Side-chain edits in a minibinder against a DUF1905 domain-containing protein

This site posed the problem of covering a nonpolar patch without stranding the polar groups around it. Valine, isoleucine, tyrosine and methionine side chains lay among glycine-rich loops, whose backbone offered hydrogen bonds, and a largely basic rim. All structures and outcomes described here were computed, and none rests on a binding measurement.

Target sequence: MENKEAEIKRNVFEFQAVIEAVPDKGGAYVRYPGDIRKELGKGRVKVEVTFDGEPYLGSIVNMGVKNEDGSVCYIIGIRKDIRSKIGKQPGDMVFVKVKEFIK

Starting binder sequence: EVERLIRAFEGIMSEEMLRSFAHLKSRKRLRARGLGKKATRAQRERVMAEVLRDLARKNDIEEPPAQ

Here is the predicted structure of the unmutated complex.
């Protein structure tokens, strides 16, 4: 299995992640396992994403989350309406498919 | 100021997520300055704007012009 981080240019990248809550607030996100700065030269990337098959147009962004090694951990926000549709909440595992939105 | 900076993220991330992260970071910054929950509205807005500008830079988002 080839594990190429941030191979999302024109290909769908798939991974599983735990939905994480922003403490004390209603916001939620998943950690993106790639590094878009290294692969695309960008600080953010607009993406077509599915969460458990539910489509969502969002972005891979830097909100100051860090990986264990101190590097930037990019994230994808998951809106409340999407969480409601898939019946999941922070702490739950979600299957993510993501593709760069070029247009 | 704060609302204008939030609108700069329109189409990039949800307002819900942005406000959540910005509030978290603002609270930490206010605590580090000794203000905690006693900060005035003006102080909270100033720190929130600082946080939003930092997040905009991290995400290659064009900031509104300075004064």
């Amino acid at each position: 299995m080839e594990n190429k981080e941030a191979e999302i240019k024109r290909n769908v990248f798939e991974f599983q992640a735990v939905i994480e809550a922003v403490p004390d607030k209603g916001g939620a996100y998943v950690r993106y396992p790639g590094d878009i700065r290294k692969e695309l030269g960008k600080g953010r990337v607009k993406v077509e994403v599915t969460f458990d098959g539910e489509p969502y147009l969002g972005s891979i962004v830097n909100m100051g989350v860090k990986n264990e090694d101190g590097s930037v951990c990019y994230i994808i926000g998951i809106r409340k309406d999407i969480r409601s549709k898939i019946g999941k909440q922070p702490g739950d595992m979600v299957f993510v498919k993501v593709k760069e939105f070029i247009k | 100021e704060v609302e204008r900076l939030i609108r700069a993220f329109e189409g990039i991330m949800s307002e819900e997520m942005l406000r959540s992260f910005a509030h978290l970071k603002s609270r930490k910054r206010l605590r580090a300055r000794g203000l905690g929950k006693k900060a005035t509205r003006a102080q909270r807005e100033r720190v929130m704007a600082e946080v939003l500008r930092d997040l905009a830079r991290k995400n290659d988002i064009e900031e509104p012009p300075a004064q």

Each variant was made from, and compared with, the best design so far, which was initially the starting binder.

(1) Binder phenylalanine 21, in the second helix, was changed to tyrosine. Its ring had nestled among target Val22, Tyr29, Met63, Val65 and Ile75. By the model, the variant was less likely to bind, and it was dropped. No reliable placement on the target emerged, but the added hydroxyl may have been costly to bury in such nonpolar surroundings.

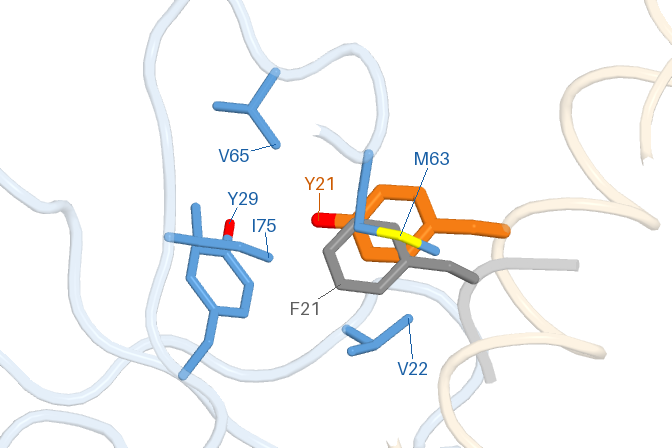
Phenylalanine 21 to tyrosine near target Val22, Tyr29, Met63, Val65 and Ile75, with the old side chain gray, the new one orange and target residues blue. Dashes in these pictures mark polar contacts in a single prediction; only those that persist from model to model count as bonds in the text.

(2) Aspartate 60, in the binder's final loop, became asparagine. It had formed a salt bridge with target Arg37 and hydrogen bonds involving Gly43 and Arg44. The predicted likelihood of binding was essentially unchanged, and the edit was not kept. Asn60 only grazed Gly43 and Arg44, and binder Ile61 lost its contact with Arg44, suggesting that these interactions contributed little overall.

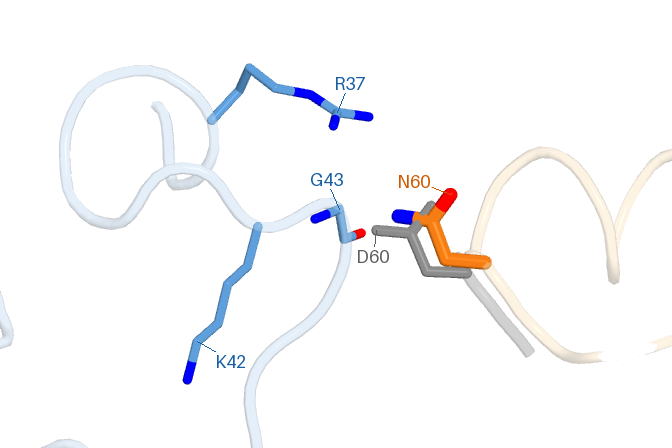
Aspartate 60 to asparagine, with target Arg37, Lys42 and Gly43.

(3) Phenylalanine 21 to tyrosine was combined with lysine 25 to arginine. Phe21 had occupied the nonpolar patch, while Lys25, on the same helix, had hydrogen-bonded to the backbone of target Met63. The model rated this pair less likely to bind, and it was discarded. Tyr21 now hydrogen-bonded to target Tyr29 but lacked the Ile75 contact, which binder Met17 picked up; Arg25 merely brushed Met63 and Gly64. Given variant 1, the tyrosine was the likelier cause.

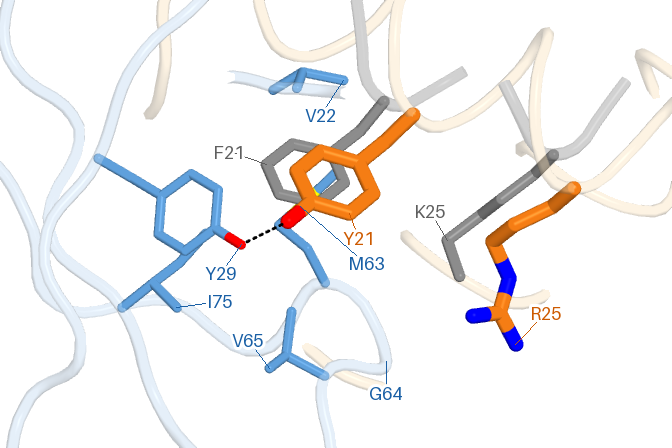
Phenylalanine 21 to tyrosine and lysine 25 to arginine, with target Val22, Tyr29, Met63, Gly64, Val65 and Ile75.

(4) Leucine 24 was changed to tyrosine and methionine 48 to phenylalanine. Leu24 had rested against target Val22 and Pro23, whereas Met48, in the third helix, had no persistent target contact. Binding was about as likely as before in the model, so neither edit was retained. Tyr24 kept only Pro23, and Phe48 stayed clear of the target. Elsewhere, binder Lys58 reached Gly64 and Ile61 left Arg44. The larger rings apparently offered no net benefit.

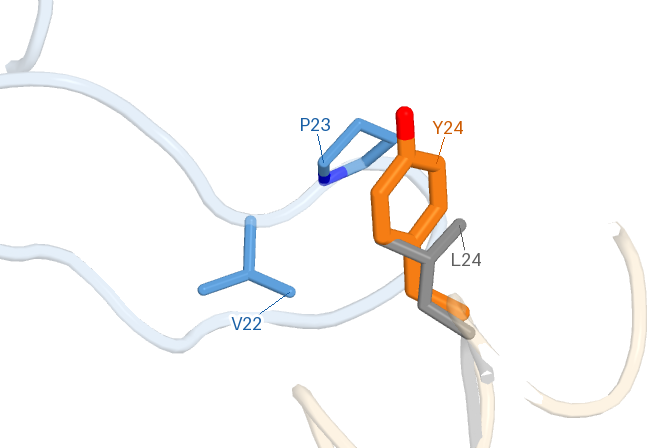
Leucine 24 to tyrosine, with target Val22 and Pro23.

(5) Glutamate 16, early in the second helix, was replaced by glutamine. It had touched target Gly27, hydrogen-bonded to the Lys80 backbone and paired with Arg83. The variant was more likely to bind, by the model, and became the best design so far. Gln16 instead lay against target Lys25 and Gly26, hydrogen-bonding to the Lys25 backbone. Binder Met17 gained Val22, while Met13 lost Val61 and both Ser20 and His23 lost target Lys25. An amide, which can donate hydrogen bonds and is cheaper to desolvate than a carboxylate, may have suited this loop better.

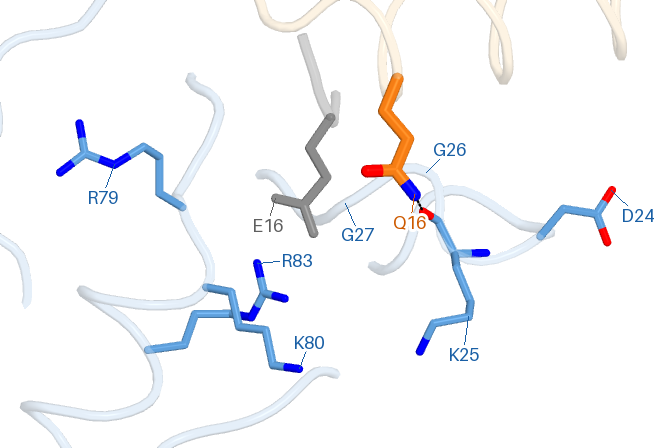
Glutamate 16 to glutamine, with target Lys25, Gly26, Gly27, Lys80 and Arg83.

(6) Glutamine 43, a third-helix residue without lasting target contacts, became aspartate. The model found binding neither more nor less likely, and the edit was set aside. Asp43 was also away from the interface, which probably explained the indifference, although binder Ile61 again lost target Arg44.

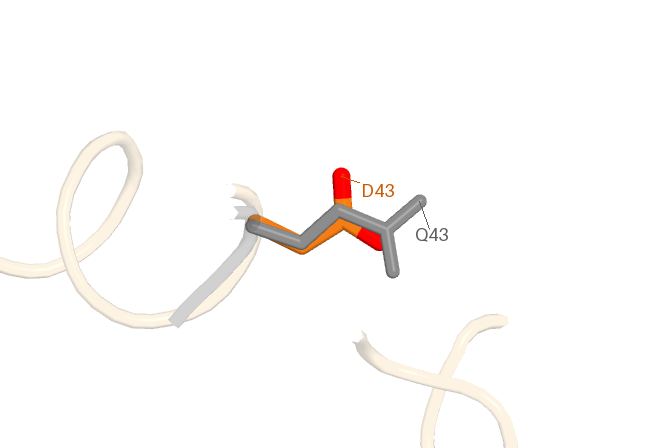
Glutamine 43 to aspartate, with no target residue near enough to be drawn.

(7) At the end of the third helix, lysine 58 was changed to serine and asparagine 59 to tyrosine. Both had leaned on target Asn62; Asn59 had also touched Arg44 and made backbone-mediated hydrogen bonds with Arg44 and Asn62. Predicted binding became far less likely, and the pair was rejected. The model could not place this binder with confidence. A bulky ring may have disrupted the close polar fit of Asn59, but the shortening at position 58 could also have contributed.

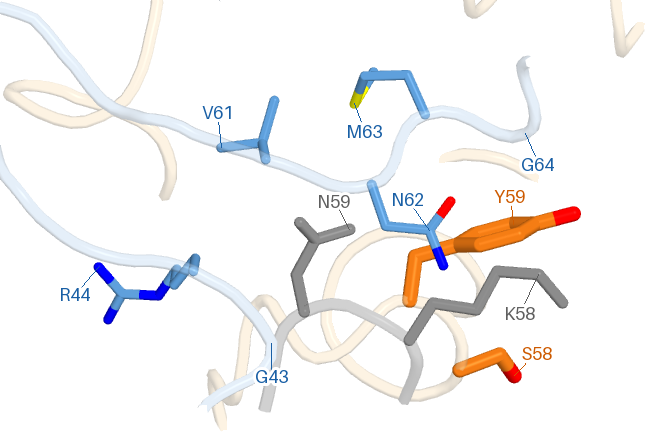
Asparagine 59 to tyrosine and lysine 58 to serine, with target Gly43, Arg44, Asn62 and Met63.

(8) Lysine 25 and isoleucine 61 were each changed to leucine. The former had bonded to the backbone of target Met63, and the latter, in the final loop, had lain against Arg44. The modelled chance of binding held steady, and neither edit was carried forward. Leu25 made only glancing contact with Met63, while Leu61 preserved the Arg44 packing. The lysine's hydrogen bond thus seemed dispensable, unless the edits offset each other.

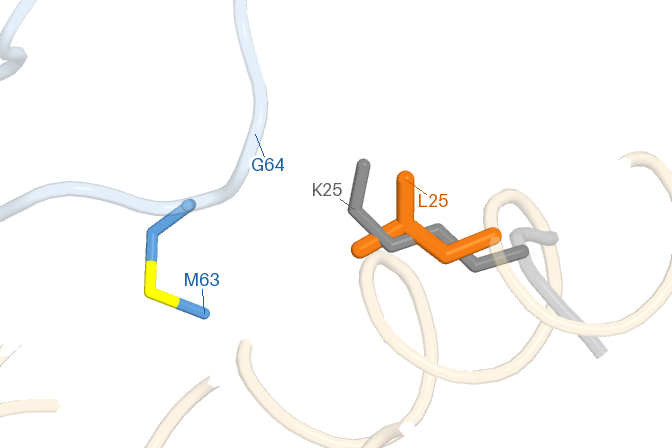
Lysine 25 to leucine, with target Met63 and Gly64.

(9) Lysine 25, the hydrogen-bond partner of the target Met63 backbone, was changed to histidine. By the model, this made binding more likely, and the variant became the best design so far. His25 kept the hydrogen bond and also settled against Gly64. A compact ring able both to bond and to cover the exposed glycine plausibly offered more than a flexible lysine or a purely nonpolar leucine.

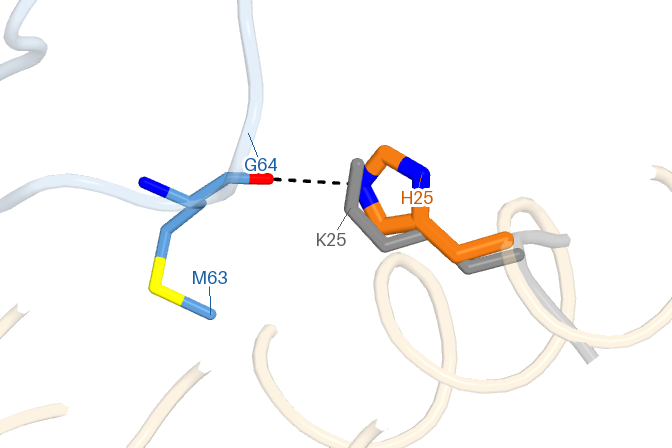
Lysine 25 to histidine, with target Met63 and Gly64.

(10) Glycine 11 became leucine and aspartate 60 became serine. Gly11, in the loop before the second helix, had skimmed target Lys46; Asp60 had paired with Arg37 and bonded to the Gly43 backbone. The result was less likely to bind, according to the model, and was dropped. Leu11 found no steady partner, Ser60 made only a backbone hydrogen bond to Arg44, and binder Asn59 stopped packing against Arg44. Since removing the charge had been tolerated in variant 2, the loss of glycine's flexibility was a plausible, though unisolated, cause.

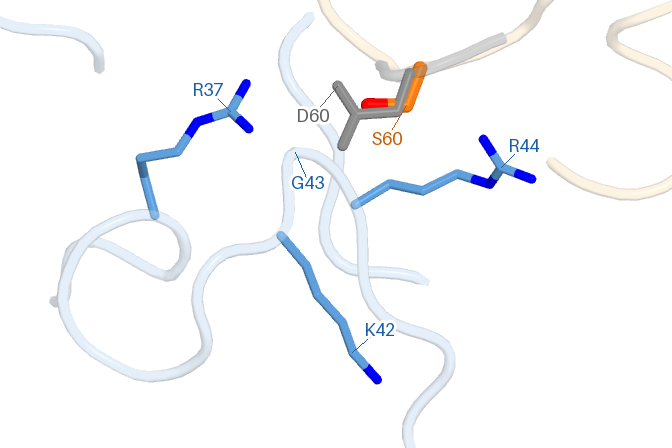
Aspartate 60 to serine, with target Arg37, Gly43 and Arg44.

(11) Leucine 18 was changed to phenylalanine and aspartate 60 to glutamate. Leu18, in the second helix, had just reached target Met63, while Asp60 had engaged Arg37 and Gly43. The model judged binding less likely, and both edits were discarded. Phe18 pressed against Met63, and Glu60 kept the aspartate's interactions while also packing against Gly43, although binder Asn59 lost its Arg44 packing. These contacts did not readily explain the decline.

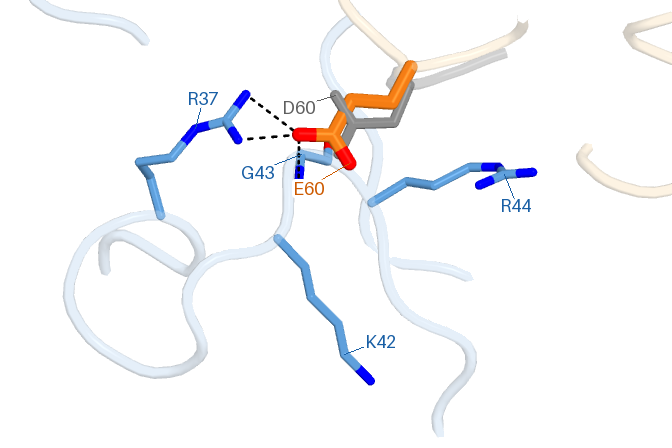
Aspartate 60 to glutamate, with target Arg37, Gly43 and Arg44.

(12) Methionine 17 was replaced by leucine and lysine 58 by tyrosine. Met17 had contacted target Val22, Ala28 and Gly77, and Lys58 had contacted Asn62. Together the edits made the binder more likely to bind in the model, giving a new best design so far. Leu17 sat against Gly27 and Ala28, and Tyr58 stayed on Asn62. Binder Ser20 formed a hydrogen bond to the Gly27 backbone, and Leu24 packed against Val22. Leucine may have seated the second helix better, or tyrosine may have covered Asn62 better; their contributions were not separated.

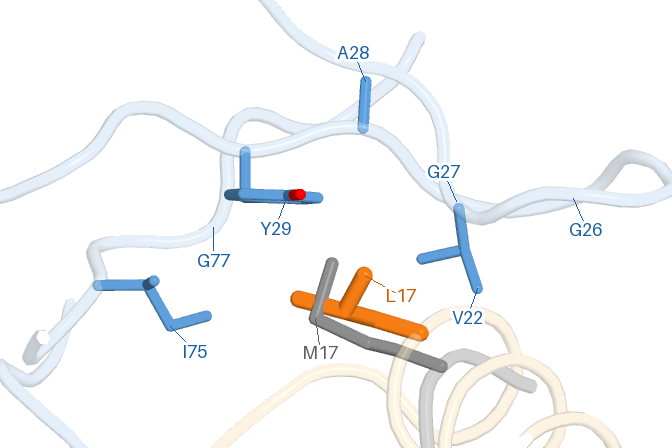
Methionine 17 to leucine, with target Val22, Gly27, Ala28 and Gly77.

(13) Isoleucine 12 was changed to proline and serine 20 to alanine. Ile12, a loop residue, had touched target Arg44 and made a backbone hydrogen bond to Ser59; Ser20 had touched Val22 and bonded to the Gly27 backbone. Predicted binding was less likely, so the pair was not kept. Pro12 retained only the Ser59 bond and Ala20 only the Val22 contact. Either the lost packing or the missing hydroxyl could have been responsible.

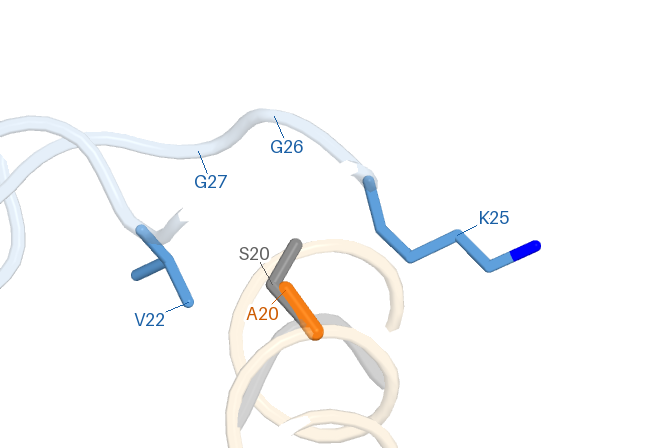
Serine 20 to alanine, with target Val22, Lys25, Gly26 and Gly27.

(14) Isoleucine 61, which had rested on target Arg44, became tyrosine. By the model, the variant was much less likely to bind, and it was rejected. Tyr61 scarcely met Arg44. Earlier variants had lost this contact without penalty, and leucine had been tolerated, so poor accommodation of the large ring seemed a better explanation than the lost contact alone.

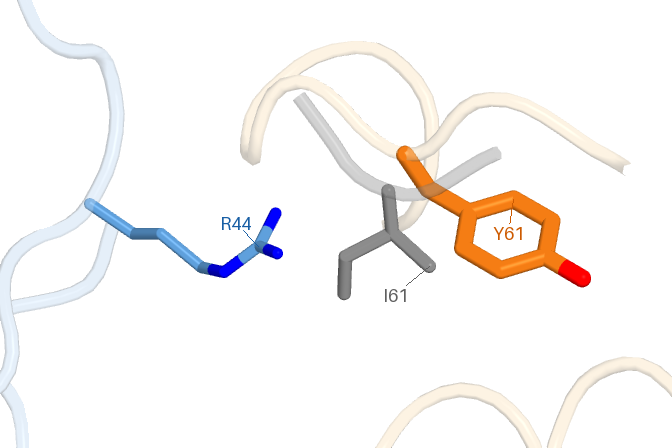
Isoleucine 61 to tyrosine, with target Arg44.

(15) Leucine 17 was changed to valine and leucine 55 to isoleucine. Leu17 had covered target Gly27 and Ala28, and Leu55, in the third helix, had touched Met63. The computed likelihood of binding fell, and neither edit was retained. Val17 contacted Gly77 instead, while Ile55 remained on Met63. Binder Met13 regained Val61 and Gln16 bonded to Arg83, but His25 lost Gly64. Both new side chains branch at the beta carbon, which helices tend to disfavor, and either might have disturbed the fit.

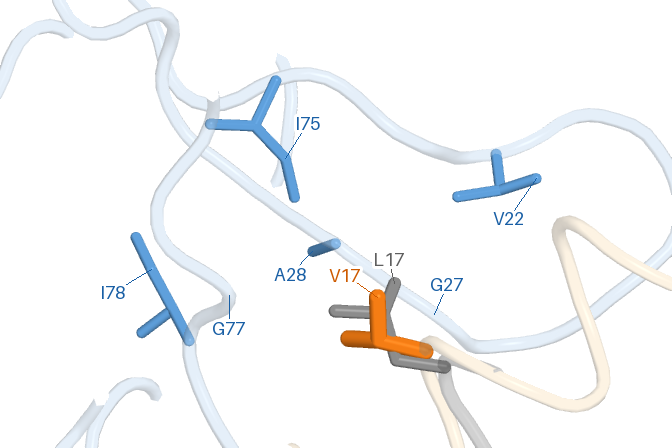
Leucine 17 to valine, with target Gly27, Ala28 and Gly77.

(16) Glutamate 10, a loop residue with no sustained target contact, became proline. This variant was less likely to bind, by the model, and was dropped. Pro10 only brushed target Arg44. Contacts explained little here; proline may have constrained the loop, or the negative charge may have helped near the basic rim.

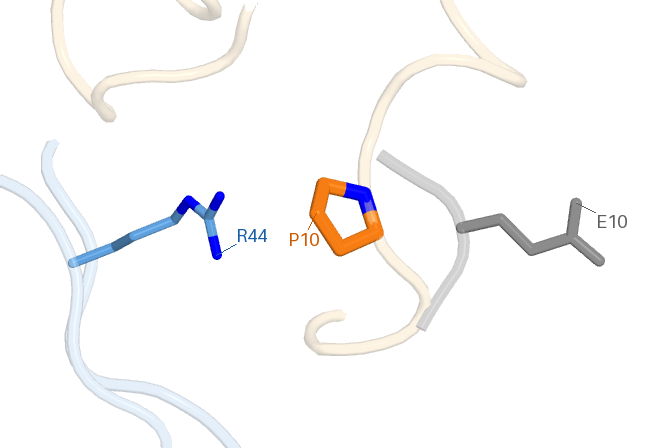
Glutamate 10 to proline, with target Arg44.

(17) Serine 20, which had touched target Val22 and bonded to the Gly27 backbone, was changed to glutamate. The model left the likelihood of binding about the same, and serine was retained. Glu20 preserved those interactions, reached target Lys25 and bonded to the Gly26 backbone, while binder Leu24 lost Val22. That loss, or the cost of desolvating a charge, may have cancelled the gains.

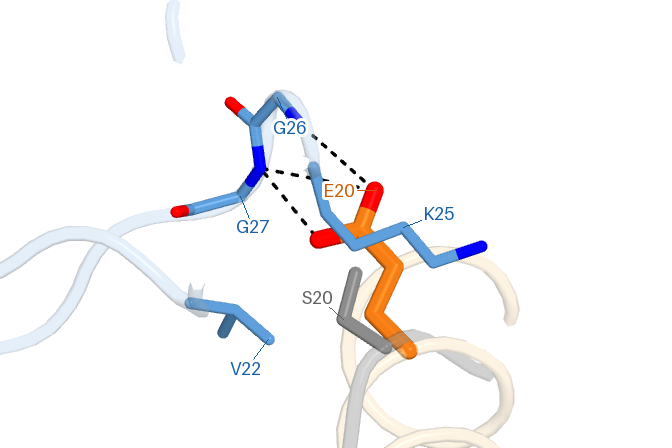
Serine 20 to glutamate, with target Val22, Lys25, Gly26 and Gly27.

The best design overall was variant 12, carrying glutamate 16 to glutamine, methionine 17 to leucine, lysine 25 to histidine and lysine 58 to tyrosine. By the model, it was far more likely to bind than the starting binder, and its interface was confidently predicted.

Final binder sequence: EVERLIRAFEGIMSEQLLRSFAHLHSRKRLRARGLGKKATRAQRERVMAEVLRDLARYNDIEEPPAQ

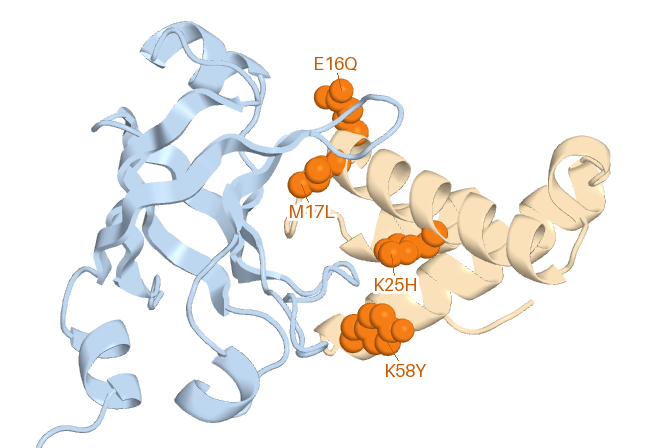
The final complex, with the target pale blue, the binder pale orange and side chains that differ from the start as orange spheres.

The predictions favored a nonpolar core with binder Phe21, lacking a hydroxyl, in the patch formed by target Val22, Tyr29, Met63, Val65 and Ile75, flanked by binder Met13, Leu24 and Leu55. Beside the target's loops, they favored histidine at binder position 25, which both bonded and packed, and neutral glutamine at 16, although Gln16 held no steady contact in the final complex. Leu17 against target Gly27 and Ala28 and Tyr58 against Asn62 were favored as a pair. Binder position 20 appeared to suit a side chain able to bond to the Gly27 backbone.

Around target Arg44, the predictions favored keeping binder Ile12, the compact polar Asn59 and an aliphatic residue at 61. Salt bridges to target Arg37 and Arg83 appeared dispensable, and extra contacts alone did not ensure a gain. The clearest things to avoid were tyrosine at binder positions 21 and 61 and proline at 10. Tyrosine at 59, beta-branching at 17 or 55, and replacement of Gly11 or Ile12 were also suspect, but were tested only alongside other edits.